# Editing a minibinder against a SnoaL-like protein

The target is a SnoaL-like domain-containing protein from Actinomycetes, possibly one domain of a longer chain.

Target sequence: MTAPARTDAPLGTAGPARPASWQVQAEVQDFYARQMRLLDEGRAEEWAETFTEDGVFAQNVKPEPWRGRAEIAARMRVGLDRLAARPVTRRHWLGMLIVDEGEEPGTWRCRFYALVFEVPDGGDPRPHLSAPGEDLLVRGEDGRLRIRHRLVEHDGAV

The binder is a 79-residue minibinder.

Starting sequence: DLEDVDYELLESEDSFEEFLEFFFDVLLEEYGDPEEAQKEVDFLKKKGGYRGLRFYFYINGDFFSEDSQSEIVKFIKRR

Backbone model:
Amino acid sequence: MTAPARTDAPLGTAGPARPASWQVQAEVQDFYARQMRLLDEGRAEEWAETFTEDGVFAQNVKPEPWRGRAEIAARMRVGLDRLAARPVTRRHWLGMLIVDEGEEPGTWRCRFYALVFEVPDGGDPRPHLSAPGEDLLVRGEDGRLRIRHRLVEHDGAV
Amino acid sequence: DLEDVDYELLESEDSFEEFLEFFFDVLLEEYGDPEEAQKEVDFLKKKGGYRGLRFYFYINGDFFSEDSQSEIVKFIKRR
């Protein structure tokens, strides 16, 4: 049976979910917090280091996934540079985490809600983006968590 | 501004197809790769036609240069 972390996984029909240990759940929460700060600070290359070298970032608003850390970094750099030219601040929040053991040792499937707020200079905070997402996380030989596959499905997409 | 565009101006099949021909050229300038540009045009055709454009640009607008964004706005407003 396909795992629920796949982009087309059926609701609740994969084998029994096995929640990650509390230690891993806390580690994942810290990982996402640090990752989102990198993104909010425009640090595209450091943010891309949170993916594996062969990592995949798929979004329902792109024609194809971004494949490989180098492509992920390069494409995000373009967007972040253009955003930096605008008088706005963004804050990414990833929460409501569900962290389950993956099919292979040292892997986890994490589901989350992503919320992004945008604050124009001199203006009020406003909601900008809302999306559920799902990651396949792996622990590398260096002991660090990295994302092997991320799917984000933006709410509002047609 | 891409957020202020009236995408209903592209509701006819002919106007949407004309937009996609124009937009292919914008994408080609942005990507430098005609296969990548064509994949994006094909994606827009599949994702609800003109009805999907507002949200597509809402999410993806930051990935286009200011010159490209201006050209897109001008093209649509001339409808």
């Amino acid at each position: 049976m396909t795992a629920p972390a796949r982009t087309d996984a059926p609701l609740g029909t994969a084998g029994p979910a096995r929640p990650a240990s509390w230690q891993v759940q806390a580690e994942v929460q810290d990982f996402y917090a640090r990752q989102m700060r990198l993104l909010d600070e425009g640090r595209a290359e450091e943010w891309a280091e949170t993916f594996t070298e062969d990592g995949v970032f798929a979004q329902n608003v792109k024609p194809e996934p971004w494949r490989g850390r180098a492509e992920i970094a390069a494409r995000m750099r373009v967007g972040l540079d253009r955003l930096a030219a605008r008088p706005v601040t963004r804050r990414h929040w990833l929460g409501m985490l569900i962290v389950d053991e993956g099919e292979e040792p040292g892997t986890w499937r994490c589901r989350f809600y992503a919320l992004v707020f945008e604050v124009p200079d001199g203006g009020d905070p406003r909601p900008h983006l809302s999306a559920p997402g799902e990651d396949l996380l792996v622990r590398g030989e260096d002991g660090r968590l990295r994302i092997r596959h991320r799917l984000v499905e933006h709410d509002g997409a047609v | 501004d891409l957020e202020d565009v009236d995408y209903e101006l592209l509701e006819s099949e002919d106007s949407f197809e004309e937009f996609l021909e124009f937009f292919f050229d914008v994408l080609l300038e942005e990507y430098g790769d005609p296969e990548e540009a064509q994949k994006e045009v094909d994606f827009l055709k599949k994702k609800g036609g003109y009805r999907g454009l507002r949200f597509y640009f809402y999410i993806n607008g930051d990935f286009f240069s200011e010159d490209s964004q201006s050209e897109i706005v001008k093209f649509i407003k001339r409808r």

The site on the target spans a loop from Asn60 to Trp66, a helical face bearing Arg75, Gly79 and Arg82, nearby Arg86 and Arg90, a strand with His128 and Leu129, and the tail from His154 to Val158. All structures and binding effects here are model predictions, not experimental findings. Each variant is compared with the parent sequence, the best design up to that point.

## Glu36 to Trp and Tyr58 to Gln

Consider binder edits Glu36 to Trp and Tyr58 to Gln, which together worsen predicted binding. Trp36 lies against target Arg75 but cannot replace the glutamate's salt bridge. Gln58 keeps a hydrogen bond to the backbone of target His128, while losing tyrosine's other bond to that residue and its packing against His128 and Leu129. Either loss could matter.

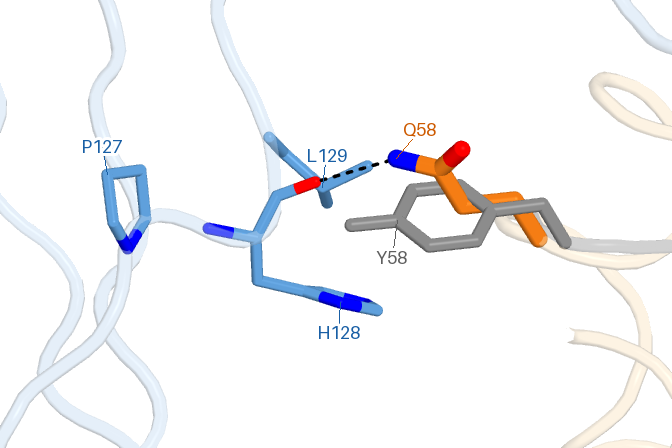
Tyr58 to Gln beside target Pro127, His128 and Leu129, with the old side chain gray, the new one orange and target residues blue. Dashes in these pictures mark polar contacts in a single prediction; the text counts only contacts that most of the models share.

## Phe43 to Leu and Phe55 to Met

The complex with a binder bearing Phe43 to Leu and Phe55 to Met is predicted to be far looser than the parent's. Leu43 still meets target Lys62 and Pro63, and Met55 still meets Gly156 and Ala157, but both leave target Val61, and Met55 also leaves His154. Binder Ile59 loses target Leu129 too. Greasiness alone seems insufficient without the rings' breadth.

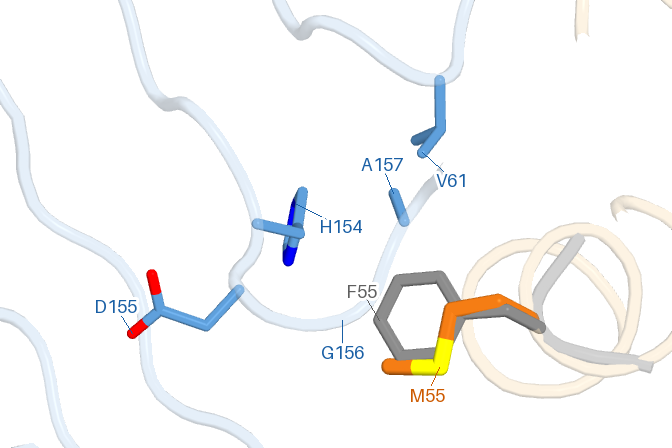
Phe55 to Met beside target Val61 and His154 through Ala157.

## Lys47 to Ile and Phe63 to Ala

With Lys47 to Ile and Phe63 to Ala, modelled binding weakens. Binder Ala63 retains the backbone hydrogen bond to target Arg82 but has no ring to cover Trp66 and Gly79. Ile47 gives up only glancing contacts with target Asn60 and Val158, so the missing ring is the likelier cause. Binder Tyr58 also drops a hydrogen bond to target His128, and binder Asp62 nears the like-charged target Glu118.

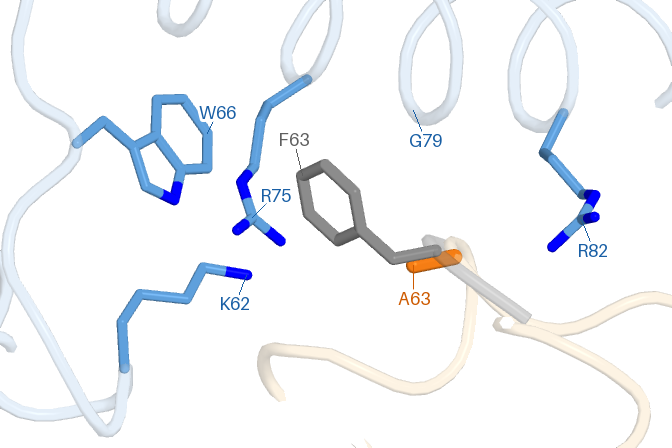
Phe63 to Ala near target Trp66, Gly79 and Arg82.

## Phe43 to Trp and Phe55 to Glu

The model estimates that Phe43 to Trp with Phe55 to Glu greatly diminishes binding. It cannot place the binder reliably, so there are no new contacts to read. Tryptophan may crowd the target's Val61–Pro63 stretch, and glutamate would put a charge on a largely nonpolar patch.

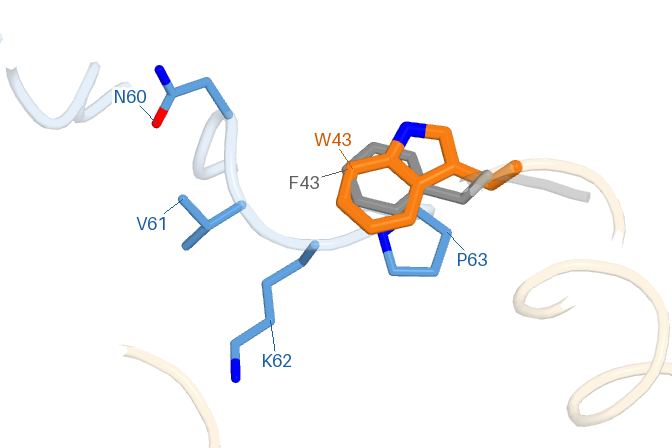
Phe43 to Trp beside target Asn60 through Pro63.

## Glu36 to Leu and Lys39 to Ala

This variant puts Glu36 to Leu and Lys39 to Ala on the binder; predicted affinity decreases. The salt bridges to target Arg75 and Glu64 both disappear, leaving Leu36 brushing Arg75 and Ala39 brushing target Pro63. This edge of the site apparently prefers complementary charges.

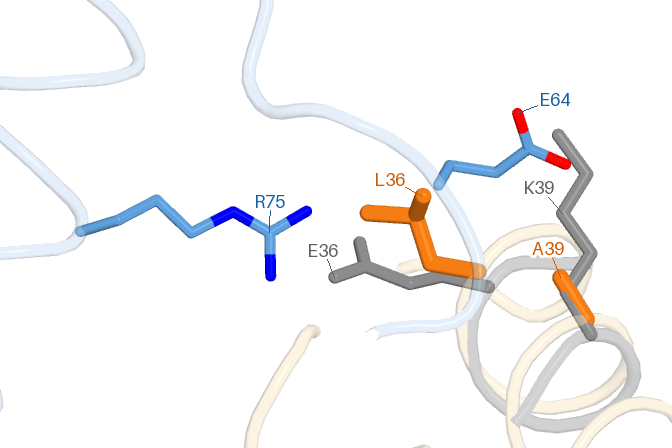
Lys39 to Ala and Glu36 to Leu opposite target Glu64 and Arg75.

## Tyr58 to Lys and Val73 to Leu

What Tyr58 to Lys and Val73 to Leu produce is weaker predicted binding. Binder Lys58 still lies along target His128 and Leu129 and bonds to the His128 backbone, but tyrosine's additional hydrogen bond is gone. Binder position 73 makes no lasting target contact either way, though an indirect effect remains possible.

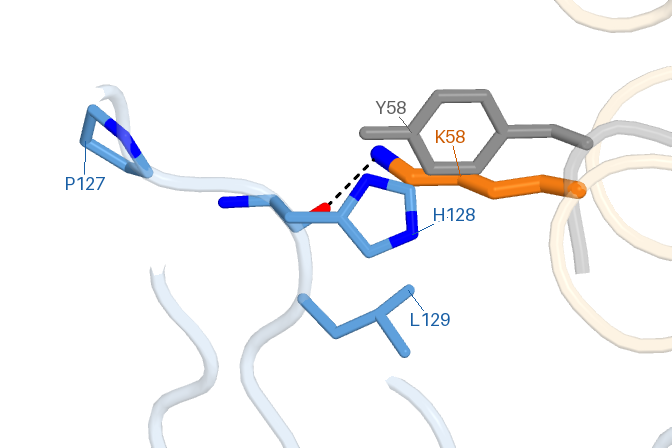
Tyr58 to Lys beside target Pro127, His128 and Leu129.

## Tyr58 to Ile and Phe63 to Tyr

Consider Tyr58 to Ile and Phe63 to Tyr, which worsen computed binding. Binder Tyr63 reproduces phenylalanine's contacts with target Trp66, Gly79 and Arg82. Ile58, shorter and without a polar group, only grazes target His128 and Leu129 and makes no hydrogen bond. That points toward position 58, without clearing the other edit.

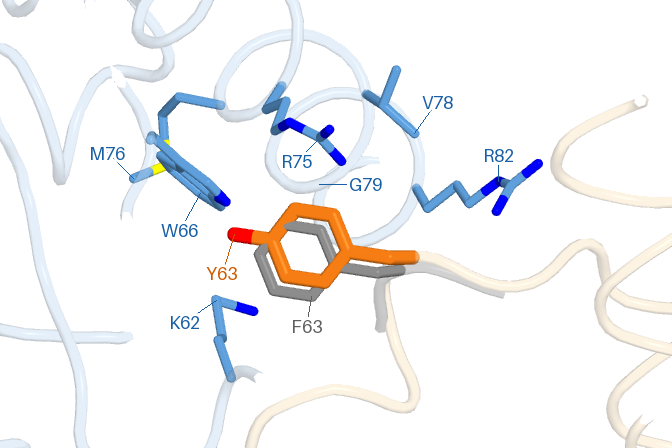
Phe63 to Tyr near target Trp66, Arg75, Gly79 and Arg82.

## Phe43 to Pro and Lys47 to Met

The complex carrying binder edits Phe43 to Pro and Lys47 to Met is expected to be much looser, and no dependable arrangement emerges. Both positions lie in the binder's third helix. Proline removes the ring facing target Val61 through Pro63 and, lacking a backbone NH, probably disrupts that helix.

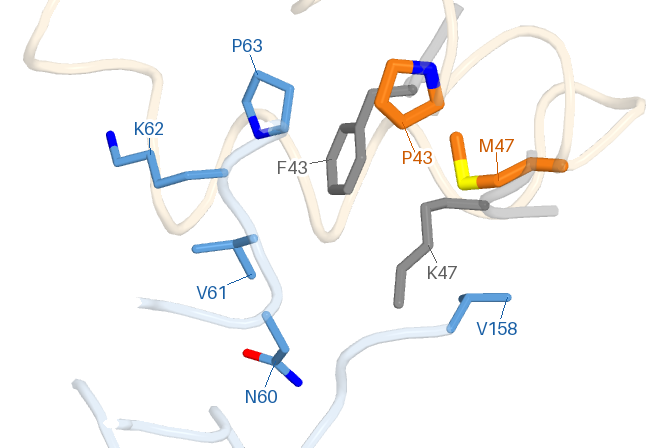
Phe43 to Pro and Lys47 to Met, laid onto the earlier design's pose near target Asn60 through Pro63 and Val158.

## Tyr56 to Gln and Phe63 to Thr

With Tyr56 to Gln and Phe63 to Thr, predicted binding weakens sharply and the binder's placement becomes uncertain. Threonine is probably too small to cover target Trp66 and Gly79. Yet the earlier variant with still smaller alanine fares less badly, so losing binder Tyr56, which only skims target Val61, may contribute.

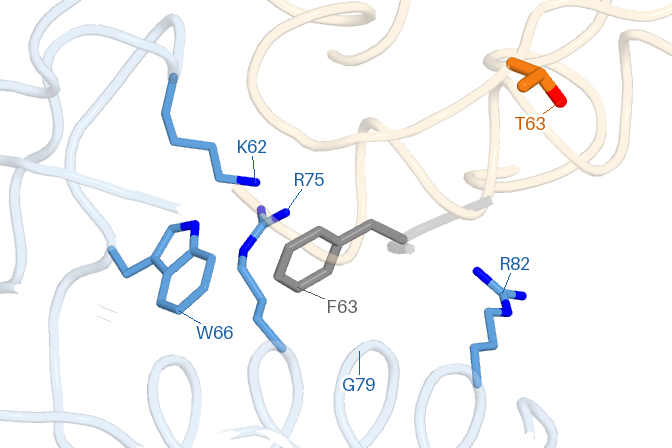
Phe63 to Thr, laid onto the earlier design's pose near target Trp66, Gly79 and Arg82.

## Ile59 to Val and Ser65 to Gln

The model estimates that Ile59 to Val with Ser65 to Gln boosts binding, and this variant becomes the parent sequence. Binder Val59 keeps target Val61 and His154 but lets go of Leu129. In the binder's loop, Gln65 rests against target Arg82, which serine hardly reaches. The longer reach may help, though neither edit is tested alone.

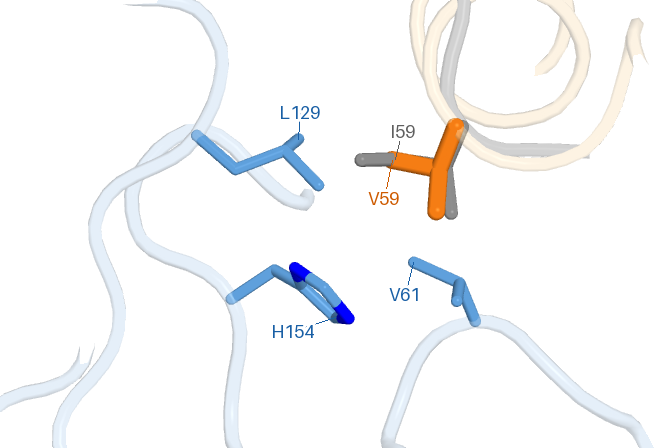
Ile59 to Val beside target Val61, Leu129 and His154.

## Phe63 to Tyr and Phe64 to His

This variant adds Phe63 to Tyr and Phe64 to His; predicted affinity falls steeply, with no trustworthy binding geometry. Binder Tyr63 preserves its contacts in an earlier variant, which casts suspicion on His64 or the combination. Binder Phe64 scarcely meets target Arg82, so its role may be to support the binder's own loop.

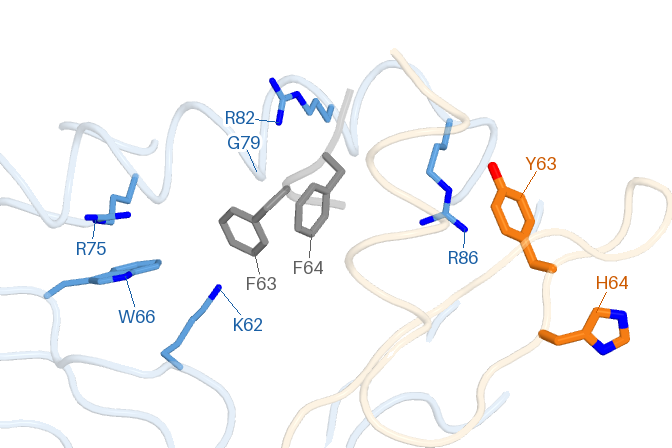
Phe63 to Tyr and Phe64 to His, laid onto the earlier design's pose near target Trp66, Gly79, Arg82 and Arg86.

## Gly61 to Val and Phe64 to Tyr

What Gly61 to Val and Phe64 to Tyr produce is tighter predicted binding, and both join the parent sequence. The contacts do not explain it. Binder Val61 stays clear of the target, Tyr64 only brushes target Arg82 as before, and binder Asn60 loses its packing against target Lys62. Replacing a flexible glycine might steady the binder.

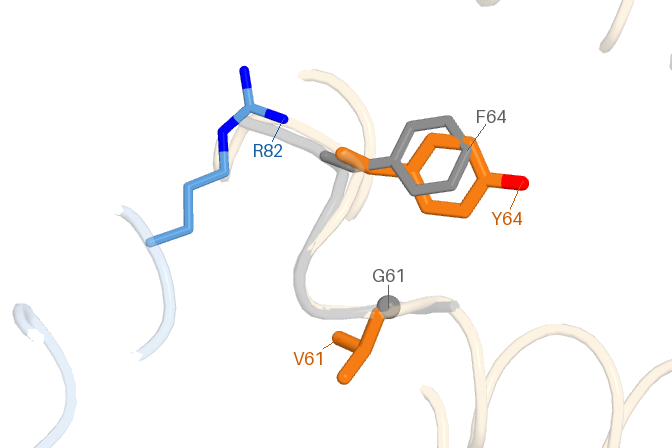
Phe64 to Tyr and Gly61 to Val, with target Arg82.

## Phe63 to Met and Tyr64 to Glu

Consider Phe63 to Met and Tyr64 to Glu, which greatly worsen predicted binding. Binder Met63 keeps the backbone bond to target Arg82 but leaves Trp66 and Gly79. Glu64 finds no stable partner despite the nearby arginine, and binder Glu30 loses its salt bridge to Arg82. Removing both rings may unsettle the loop.

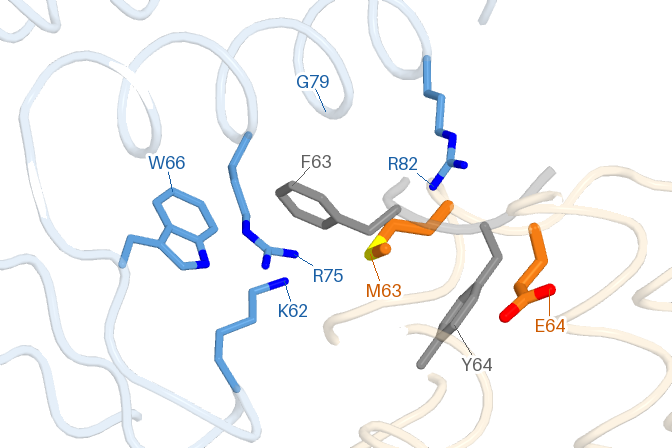
Phe63 to Met and Tyr64 to Glu near target Trp66, Gly79 and Arg82.

## Gly52 to Phe and Phe55 to Gln

The complex bearing binder edits Gly52 to Phe and Phe55 to Gln is predicted to be far looser, and its geometry is unresolved. In the parent, Phe55 spans target Val61, Leu129, His154, Gly156 and Ala157, a surface that polar glutamine probably suits poorly. Phe52 also adds bulk where glycine just reaches target Val158.

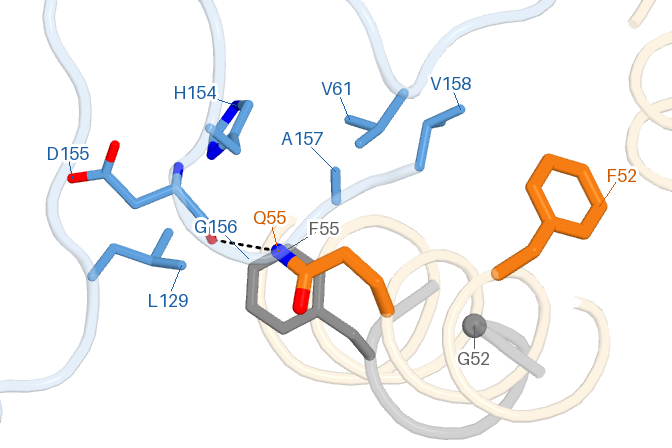
Phe55 to Gln and Gly52 to Phe near target Val61, Leu129 and His154 through Val158.

## Phe57 to Leu and Tyr58 to Arg

With Phe57 to Leu and Tyr58 to Arg, computed binding weakens greatly. Like lysine, binder Arg58 keeps the packing and backbone bond at target His128 but loses the additional hydrogen bond. Binder position 57 has no steady target contact, yet binder Phe55 comes away from target Val61 and His154, suggesting that their shared helix shifts.

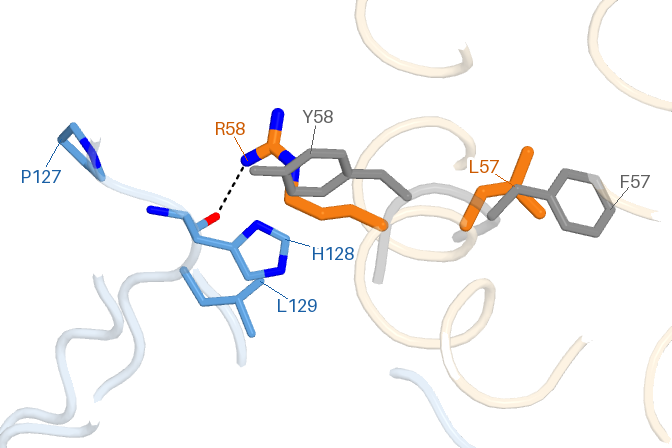
Tyr58 to Arg and Phe57 to Leu near target Pro127, His128 and Leu129.

## Glu30 to Asp and Val73 to Leu

The model estimates that Glu30 to Asp with Val73 to Leu diminishes binding. Binder Asp30 has the same charge but is one methylene shorter, and the salt bridge to target Arg82 vanishes. A new backbone bond from binder Tyr64 to Arg82 evidently does not compensate. Binder Leu73 again stays off the target.

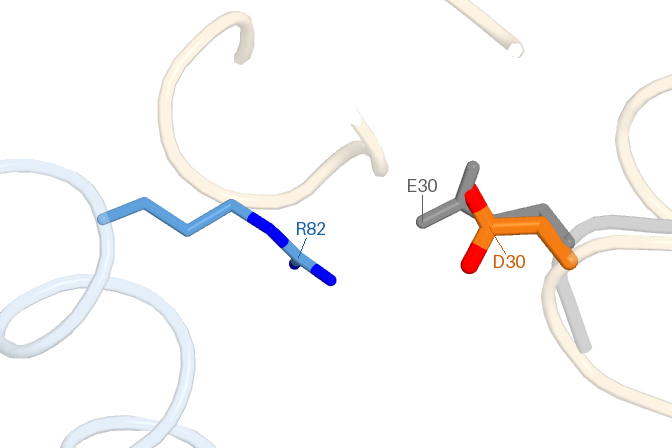
Glu30 to Asp opposite target Arg82.

## Asp1 to Ser and Phe55 to Leu

This variant carries Asp1 to Ser and Phe55 to Leu; predicted affinity decreases. Binder position 1 lies outside the interface. Leu55 holds target Val61, His154 and Gly156 and gains Asp155, but loses Leu129 and Ala157, so it seems only a partial substitute for the ring. Binder Lys47 also loses a hydrogen bond the parent makes to the target's Val158 backbone.

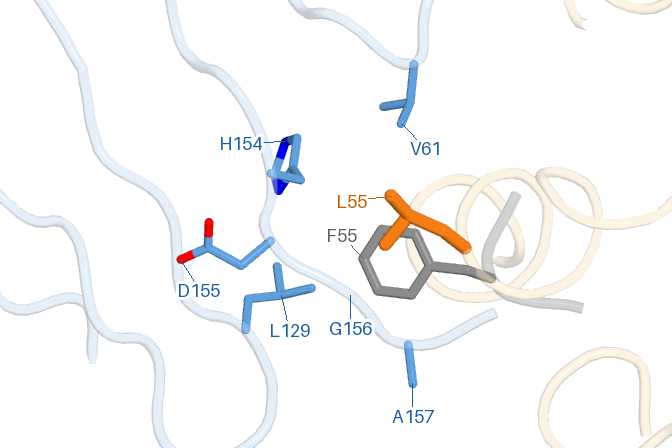
Phe55 to Leu beside target Val61, Leu129 and His154 through Ala157.

## Val5 to Ala and Gly52 to Phe

What Val5 to Ala and Gly52 to Phe produce is much weaker predicted binding. Binder position 5 stays away from the target. Phe52 gains contact with target Val61 and Ala157, while binder Lys47 loses its bond to target Val158. Added contact is no guarantee: the binder's loop may need glycine's small size or backbone freedom.

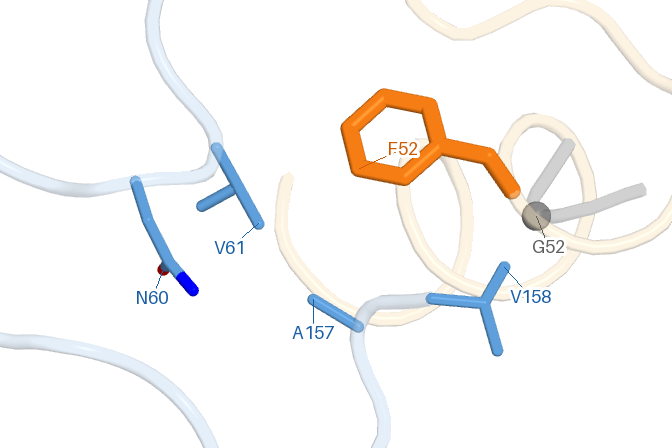
Gly52 to Phe near target Asn60, Val61, Ala157 and Val158.

## The resulting design

The best design carries Ile59 to Val, Gly61 to Val, Phe64 to Tyr and Ser65 to Gln. It is predicted to bind far better than the start, with a confidently modelled interface.

Final sequence: DLEDVDYELLESEDSFEEFLEFFFDVLLEEYGDPEEAQKEVDFLKKKGGYRGLRFYFYVNVDFYQEDSQSEIVKFIKRR

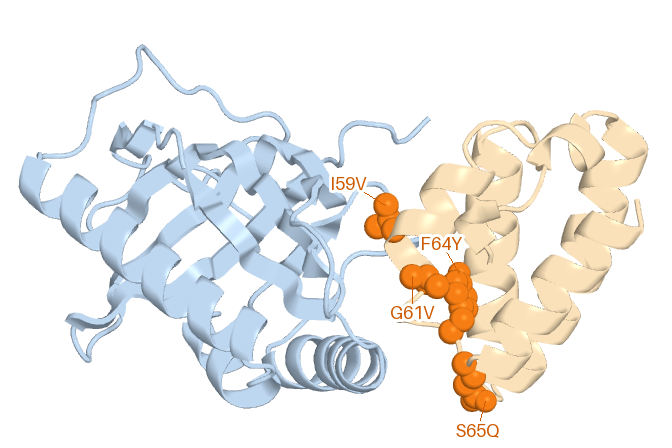
The whole final complex, with the target pale blue, the binder pale orange and side chains that differ from the start as orange spheres.

## What this target wants from a binder

The predictions favor aromatic rings at the heart of the binder's interface: Phe43 over target Val61 through Pro63, Phe55 between target Val61, Leu129 and the tail, and Phe63 over target Trp66 and Gly79. Binder Tyr58 supplies both packing and hydrogen bonding at target His128. Between the rings, binder Val59 offers a compact nonpolar contact with target Val61, and binder Asn60 hydrogen-bonds to the same target loop.

Around these, the predictions favor complementary charges with enough reach. Binder Glu30, Glu36 and Lys39 pair with target Arg82, Arg75 and Glu64, respectively, and binder Asp62, never edited, pairs with target Arg86 and Arg90. Binder Lys47 reaches the backbone of target Val158.

The predictions argue against replacing the key rings with aliphatic or polar side chains, shortening or neutralizing the salt bridges, putting proline in the binder's third helix, adding bulk at binder position 52, or using histidine or glutamate at binder position 64. Because every variant changes two residues, these preferences remain inferences.